The target is a DUF4189 domain-containing protein from Alphaproteobacteria.

Its sequence: MTLLVLLASLYVAPNAWAVGAIAIDDQMGDDEPAYGVAVGEDNKRSAKKAALRYCRQNGGSNCRFIVWFETCGAVAVSKDYYGYGYGRTKAKATADALNMCDSNECNIVSAECE

The binder is a nanobody (VHH), which starts as: QVQLQESGGGLVQAGGSLRLSCAASGRTFSDYSMGWFRKAPGKEREFVAAINGDGSKTYYADSVKGRFAFSRDNAKNTVYLQMNSLKPEDTAVYYCVADDDGDVPNYHERTFLYWGQGTQVTVSS

Folding the sequences together gives this model.
């Protein structure tokens, strides 16, 4: 008895339009940076707008858009510097963000994946 | 949503000049910051220039300062990159870029959401 299973109808392609973004406010004086993260958005503009909105909702009054990403994104800050990264893994995004920030005082503010 | 179309690329001898244009379609052109990036073979994309929404501020990569001039004509929804004293090292595909934030805080490639298809500039020695 040959079992023929039609599995083609169950294959769900990854969301080709899933886009994420990160926005920050690193001008909080002595307070922790505010940040906003969007994931699962239909396009880059939607992701940017959502990240900015979330950053403001989290207390940022001077939020700025930093990065959009397809898979993973990250932002690092210090008092005087910032960096961003993106890539297939959180580790790559994080490493690139820290490298761009380029200070021993840099800390990851946000690192997220779709 | 913005669509960008570059023009004005081509072949030029070292020391020559070219003027690139980028026409933007869509609404609110004067709200958009605009820029240029370039990609040479075997190199990563490199920032060239940016201009804010009303054209009052321009920014240049160190490698092009004093040789390139970036301007915008918001009545025509067009930006221009005047490239003078061209060098073989300027050979690249030049991409027009835009972001819907008229005050660009930085010049990284992920700051700009919209990208044209590019125009080839080739500088022969």
């Amino acid at each position: 008895m040959t079992l023929l299973v039609l599995l083609a109808s169950l294959y769900v392609a990854p969301n080709a339009w899933a886009v994420g973004a990160i926005a920050i406010d690193d001008q909080m004086g002595d307070d922790e940076p505010a940040y906003g993260v969007a994931v699962g958005e239909d396009n880059k503009r939607s992701a940017k707008k959502a990240a900015l909105r979330y950053c403001r909702q989290n207390g940022g009054s001077n939020c700025r858009f930093i990065v959009w990403f397809e898979t993973c994104g990250a932002v690092a800050v210090s008092k005087d510097y910032y960096g961003y990264g993106y890539g297939r893994t959180k580790a790559k995004a994080t490493a690139d963000a820290l490298n761009m920030c380029d200070s021993n005082e840099c800390n990851i503010v946000s690192a997220e994946c779709e | 949503q913005v669509q960008l179309q570059e023009s004005g690329g081509g072949l030029v001898q070292a020391g020559g000049s070219l003027r690139l244009s980028c026409a933007a379609s869509g609404r609110t052109f004067s709200d958009y910051s605009m820029g240029w990036f370039r990609k040479a073979p075997g190199k990563e994309r490199e920032f060239v220039a940016a201009i804010n929404g009303d054209g009052s501020k321009t920014y240049y990569a160190d490698s092009v300062k004093g040789r390139f001039a970036f301007s915008r004509d918001n009545a025509k929804n067009t930006v221009y990159l005047q490239m003078n004293s061209l060098k073989p090292e300027d050979t690249a595909v030049y991409y027009c870029v835009a972001d819907d934030d008229g005050d660009v805080p930085n010049y990284h490639e992920r700051t700009f959401l919209y990208w044209g298809q590019g125009t080839q500039v080739t500088v022969s020695s």

The site on the target takes in helix residues Lys44, Arg45 and Lys48, a strand running from Arg64 to Phe69, loop residue Glu70, and strand residues Tyr84 and Tyr86. Numbering is sequential along each chain and follows no antibody scheme.

All structures are computed rather than measured, as is every verdict on whether binding improves, worsens or holds. Each round makes replacements in the binder's CDR3 loop and is compared with the reference, the best design so far. The first reference is the starting nanobody, which has no reliable placement on the target.

Round 1. What does F112L do?

Prediction: It is expected to hurt. Leucine keeps the position hydrophobic but removes the aromatic ring. Neither version docks convincingly, so contacts cannot explain the result.

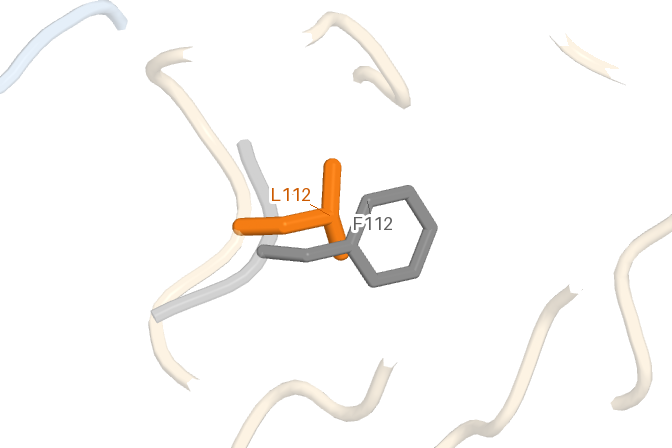
F112L, with the old side chain gray and the new one orange; target residues, blue in the close-ups, are too distant to appear here. Throughout, dashed lines are the polar contacts of just the one model drawn; only those that persist from model to model count as bonds in the text.

Round 2. How does R110M fare?

Prediction: The variant is less likely to bind, by the model. A long, neutral side chain replaces a positive one, and the placement stays uncertain.

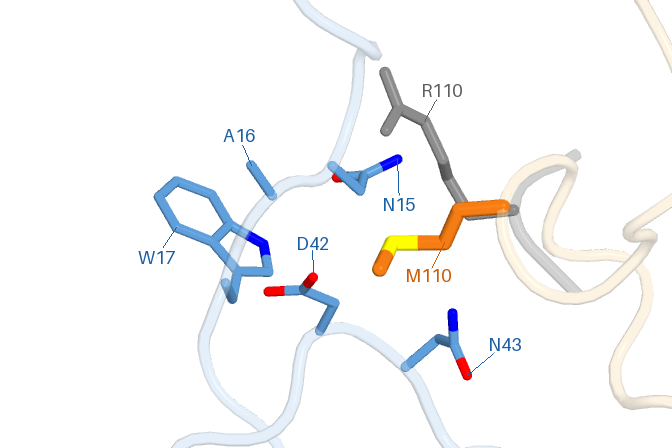
R110M, with the old binder laid onto the new pose, near target Trp17, Asp42 and Asn43.

Round 3. What about E109M?

Prediction: This is expected to hurt. Removing the negative charge produces no trustworthy interface to interpret.

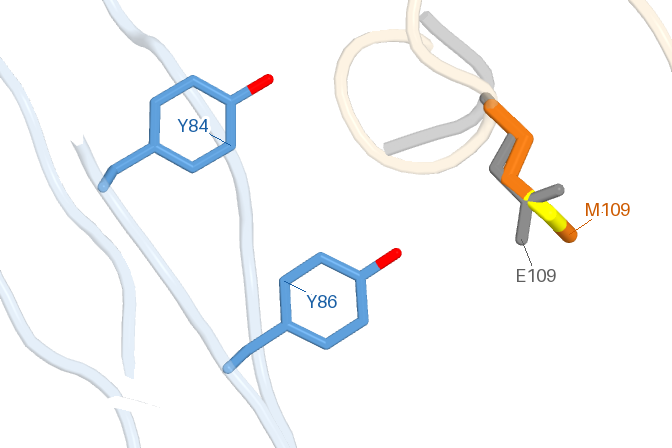
E109M, with target Tyr84 and Tyr86.

Round 4. What follows from D101R?

Prediction: By the model, binding becomes less likely. The charge flips from negative to positive, which might suit a lysine- and arginine-rich site poorly, but no dependable pose supports that inference.

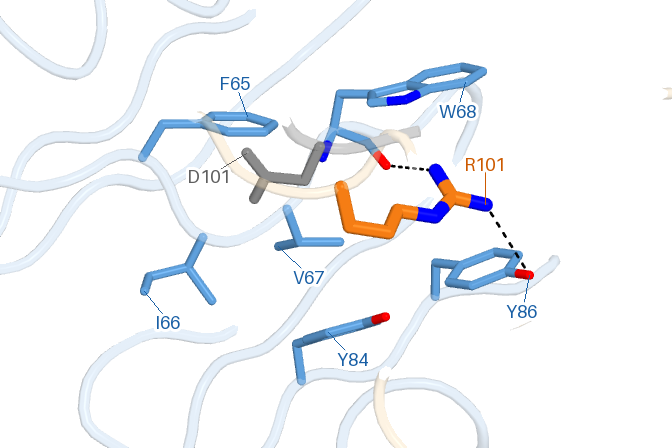
D101R, with the old binder laid onto the new pose, near target Phe65 to Trp68, Tyr84 and Tyr86.

Round 5. How does L113V compare?

Prediction: The replacement is expected to hurt. Valine is shorter than leucine and branches nearer the backbone, but with docking unresolved, no particular contact can be blamed.

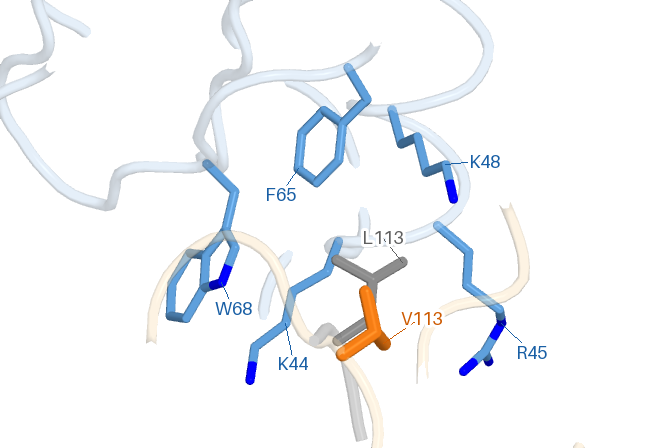
L113V, with target Lys44, Arg45, Lys48 and Phe65.

Round 6. What does L113K do?

Prediction: It makes binding less likely, by the model. A hydrophobic side chain becomes a charged one, and the binder still has no clear position.

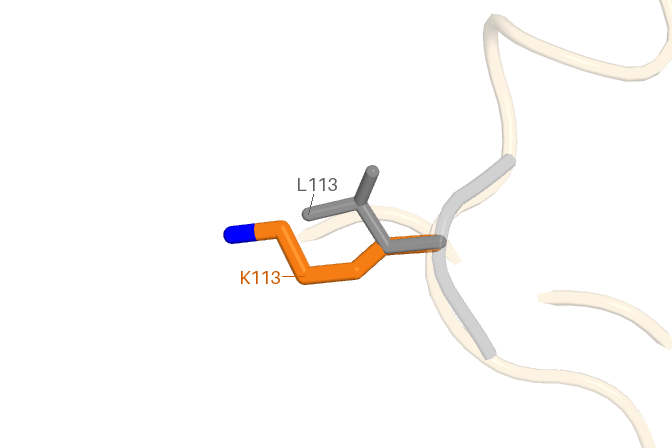
L113K, with the old binder laid onto the new pose and no target residue near enough to draw.

Round 7. What about R110L?

Prediction: Leucine is expected to hurt. Like methionine here, it removes arginine's charge and leaves no reliable contacts to read. The starting nanobody remains the reference.

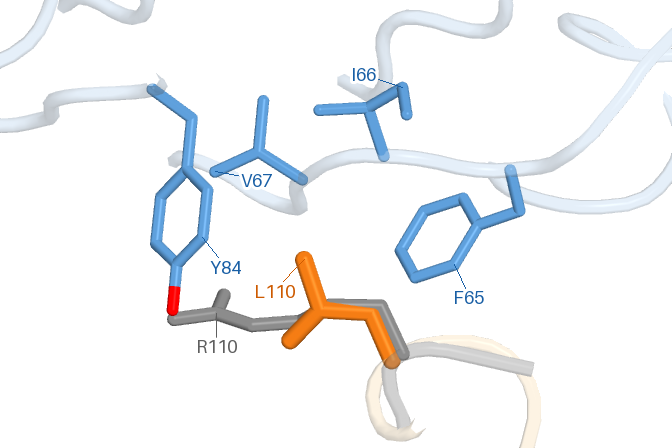
R110L, with the old binder laid onto the new pose, near target Phe65, Ile66, Val67 and Tyr84.

Round 8. What do P105K and T111S do together?

Prediction: The pair is expected to help. Where Pro105 and Thr111 had no assignable partners, the binder now takes a defined pose. Its Ser111 hydrogen-bonds to the backbone of target Ile66, and its Lys105 grazes target Arg64.

A small hydroxyl side chain suits the exposed backbone of a strand, and removing proline may let the loop change shape. Neither replacement is tested alone, so neither can take the credit. Both enter the reference.

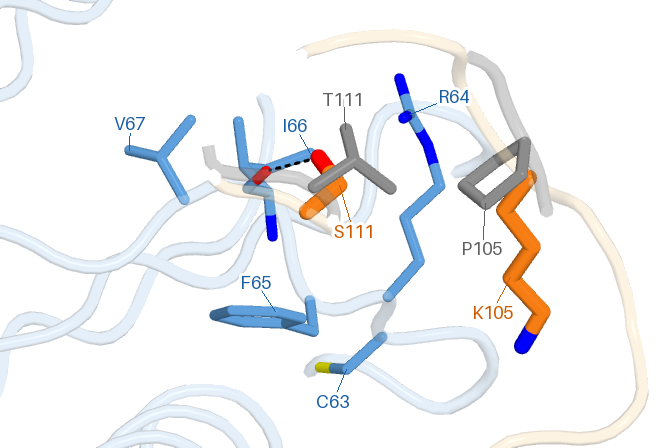
P105K and T111S, with target Arg64, Phe65 and Ile66.

Round 9. How does H108D fare?

Prediction: The design is far more likely to bind, by the model. Binder His108 rests against target Val67 and Tyr86. Aspartate keeps that packing and adds hydrogen bonds to target Tyr84 and Tyr86. A carboxylate is a good acceptor for tyrosine hydroxyls, which plausibly explains the gain.

There are costs elsewhere: binder Asp100 loses its salt bridge with target Arg45, and binder Arg110 loses a hydrogen bond to the backbone of target Trp68. H108D is carried forward.

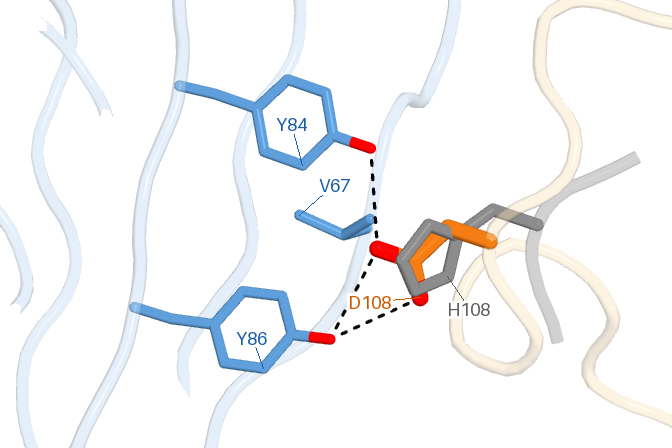
H108D, with target Val67, Tyr84 and Tyr86.

Round 10. What follows from N106F?

Prediction: It is expected to hurt badly. Binder Asn106 hydrogen-bonds to the backbone of target Ile66, whereas phenylalanine can only lean against that residue. Binder Asp108 also loses its bond to target Tyr84. The added hydrophobic contact seems a poor exchange for these polar ones, and asparagine stays.

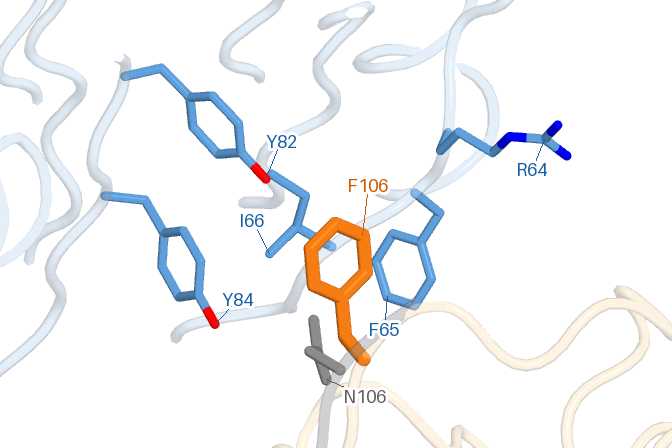
N106F, with target Arg64, Ile66 and Tyr84.

Round 11. What does Y114G do?

Prediction: Binding is much less likely, by the model. Binder Tyr114 only brushes target Arg45, yet with glycine the whole placement becomes uncertain. So slight a contact does not explain the loss; glycine may make the base of the loop too flexible. The reference is unchanged.

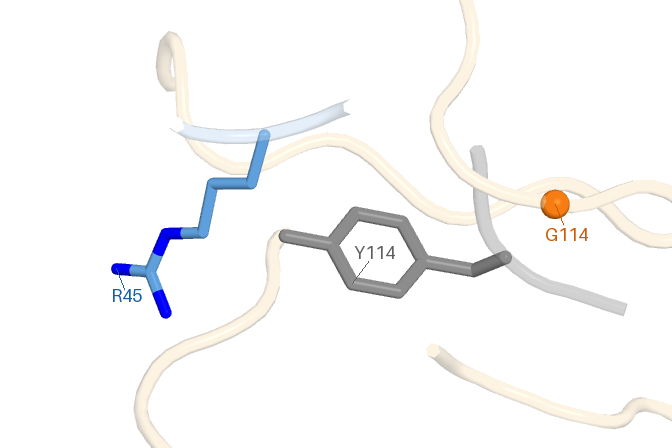
Y114G, with target Arg45.

Round 12. How do R110Y and S111F fare together?

Prediction: They are expected to hurt greatly. In the reference, binder Arg110 lies against target Val67, Trp68 and Tyr86, bonds backbone to backbone with Trp68, and forms a salt bridge with target Glu70. Binder Ser111 bonds to the backbone of target Ile66.

The variant has no dependable pose and is dropped. Tyrosine cannot supply the salt bridge, and phenylalanine puts a bulky ring in place of serine's hydroxyl. Either or both could be responsible.

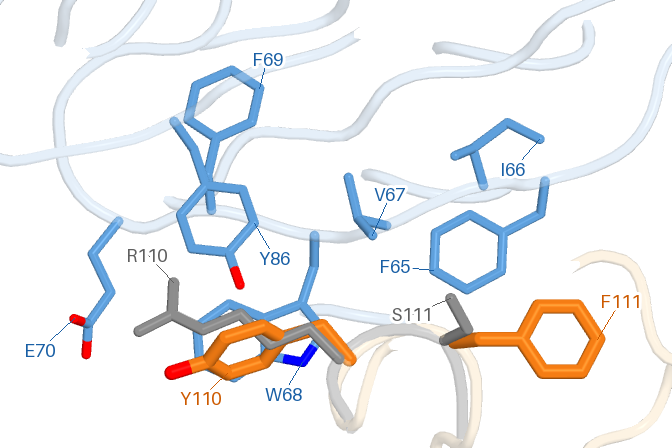
R110Y and S111F, with the variant laid onto the earlier design's pose, near target Ile66, Trp68, Glu70 and Tyr86.

Round 13. What about L113F?

Prediction: The model finds this variant far less likely to bind. Binder Leu113 nestles among target Lys44, Arg45 and Phe65, where the carbon stems of the charged side chains can offer hydrophobic surface. With phenylalanine, the binder no longer docks convincingly, perhaps because a rigid ring fits this space poorly. Leucine is kept.

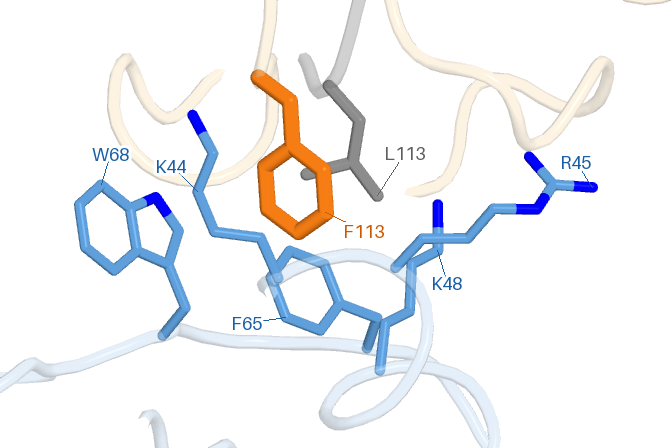
L113F, with target Lys44, Arg45, Lys48 and Phe65.

Round 14. What do D108Y and S111T do together?

Prediction: The combination is expected to hurt severely. Binder Asp108 bonds to target Tyr84 and Tyr86, and binder Ser111 to the backbone of target Ile66; once both are replaced, no reliable interface remains. Tyrosine removes the compact carboxylate, while threonine keeps a hydroxyl but restores a methyl group that might crowd the strand. Their effects cannot be separated, and neither is kept.

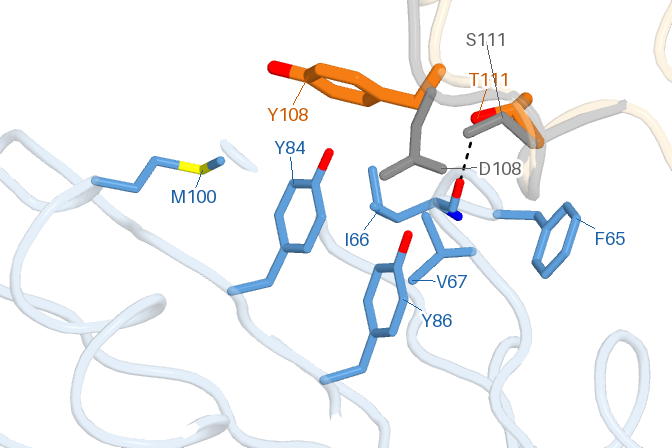
D108Y and S111T, with target Ile66, Val67, Tyr84 and Tyr86.

Round 15. How does Y114E compare?

Prediction: It is expected to help. Tyrosine's glancing contact with target Arg45 becomes a salt bridge from glutamate. Unlike glycine, glutamate keeps a full side chain here, and its charge complements the basic helix, a likely source of the gain. Y114E joins the reference.

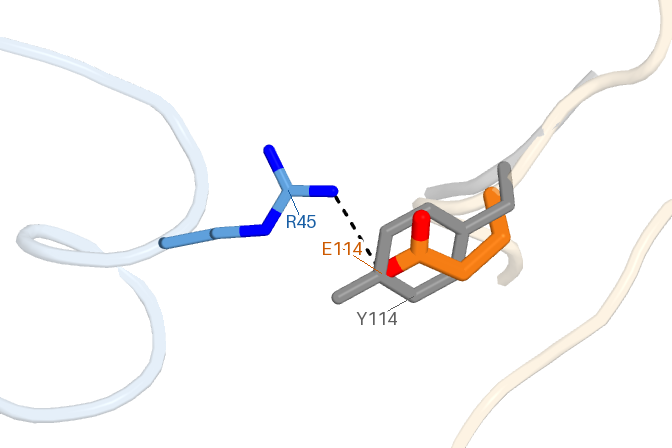
Y114E, with target Arg45.

Round 16. What follows from D103Q with L113Y?

Prediction: By the model, binding is far less likely. Binder Asp103 just reaches target Arg64, while binder Leu113 packs against target Lys44, Arg45, Lys48 and Phe65. The variant cannot be placed with confidence and is set aside. The earlier phenylalanine result casts suspicion on the ring at 113, though losing the charge at 103 may contribute.

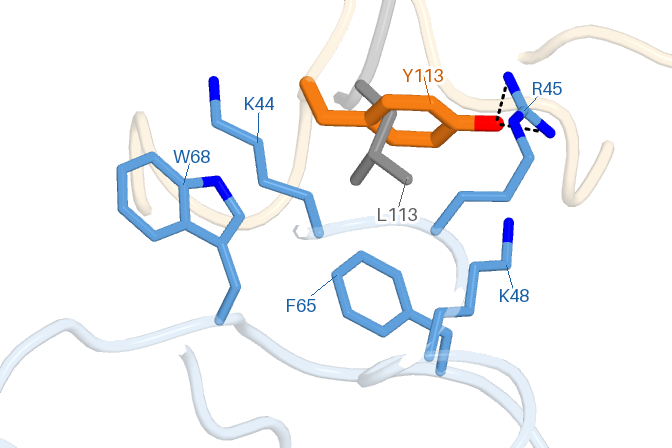
L113Y, with target Lys44, Arg45, Lys48 and Phe65.

Round 17. What does L113M do?

Prediction: It is expected to make little difference. Methionine packs against target Lys44, Arg45, Lys48 and Phe65, as leucine does, and its backbone gains a hydrogen bond to Lys44. Meanwhile, binder Asp108 and Arg110 lose their packing against target Val67. A flexible hydrophobic chain appears to be tolerated, with gains and losses perhaps cancelling. The reference keeps leucine.

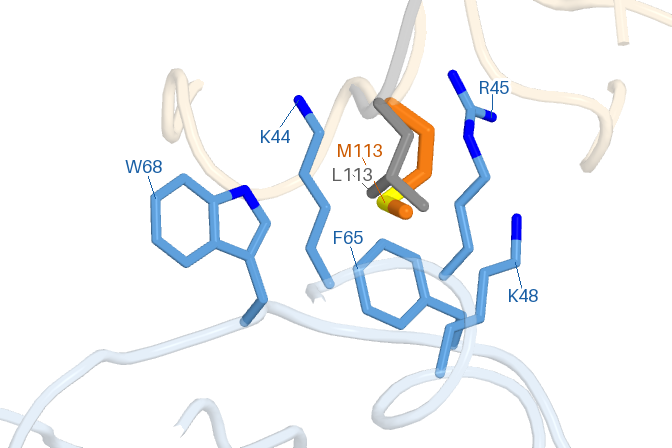
L113M, with target Lys44, Arg45, Lys48 and Phe65.

The best design is that of round 15, carrying P105K, H108D, T111S and Y114E. It has a confidently predicted interface and, by the model, is far more likely to bind than the starting nanobody.

Its sequence: QVQLQESGGGLVQAGGSLRLSCAASGRTFSDYSMGWFRKAPGKEREFVAAINGDGSKTYYADSVKGRFAFSRDNAKNTVYLQMNSLKPEDTAVYYCVADDDGDVKNYDERSFLEWGQGTQVTVSS

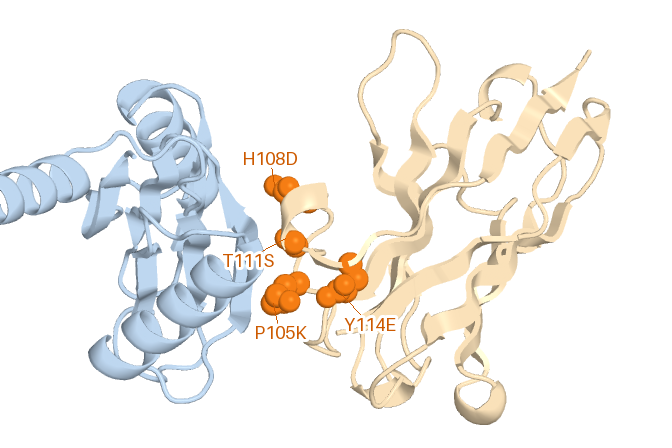
The final complex, with the target pale blue, the binder pale orange and the side chains that differ from the start as orange spheres.

The predictions favor a CDR3 that hydrogen-bonds along the target's strand. Binder Ser111 offers a small hydroxyl to the backbone of target Ile66. In the final pose, binder Lys105 lies along target Arg64 and Phe65 and bonds to the latter's backbone. Binder Arg110 combines packing, a backbone bond with target Trp68 and a salt bridge with target Glu70. Nearby, binder position 108 favors a short acidic side chain, which in the final pose bonds to target Tyr86.

They also favor acidic residues facing the target's positive charges: binder Glu114 pairs with target Arg45, binder Asp99 and Asp100 with target Lys48, and binder Asp101 with target Arg64. The binder's framework residue Gln1 also contacts target Arg45. Between the helix and target Phe65, binder position 113 is best served by leucine or methionine.

The replacements predicted to be worth avoiding are aromatic rings at binder positions 106 and 113, glycine at 114, and loss of arginine at 110. Rings at 108 and 111 also look unfavorable, though they are tested only alongside other replacements.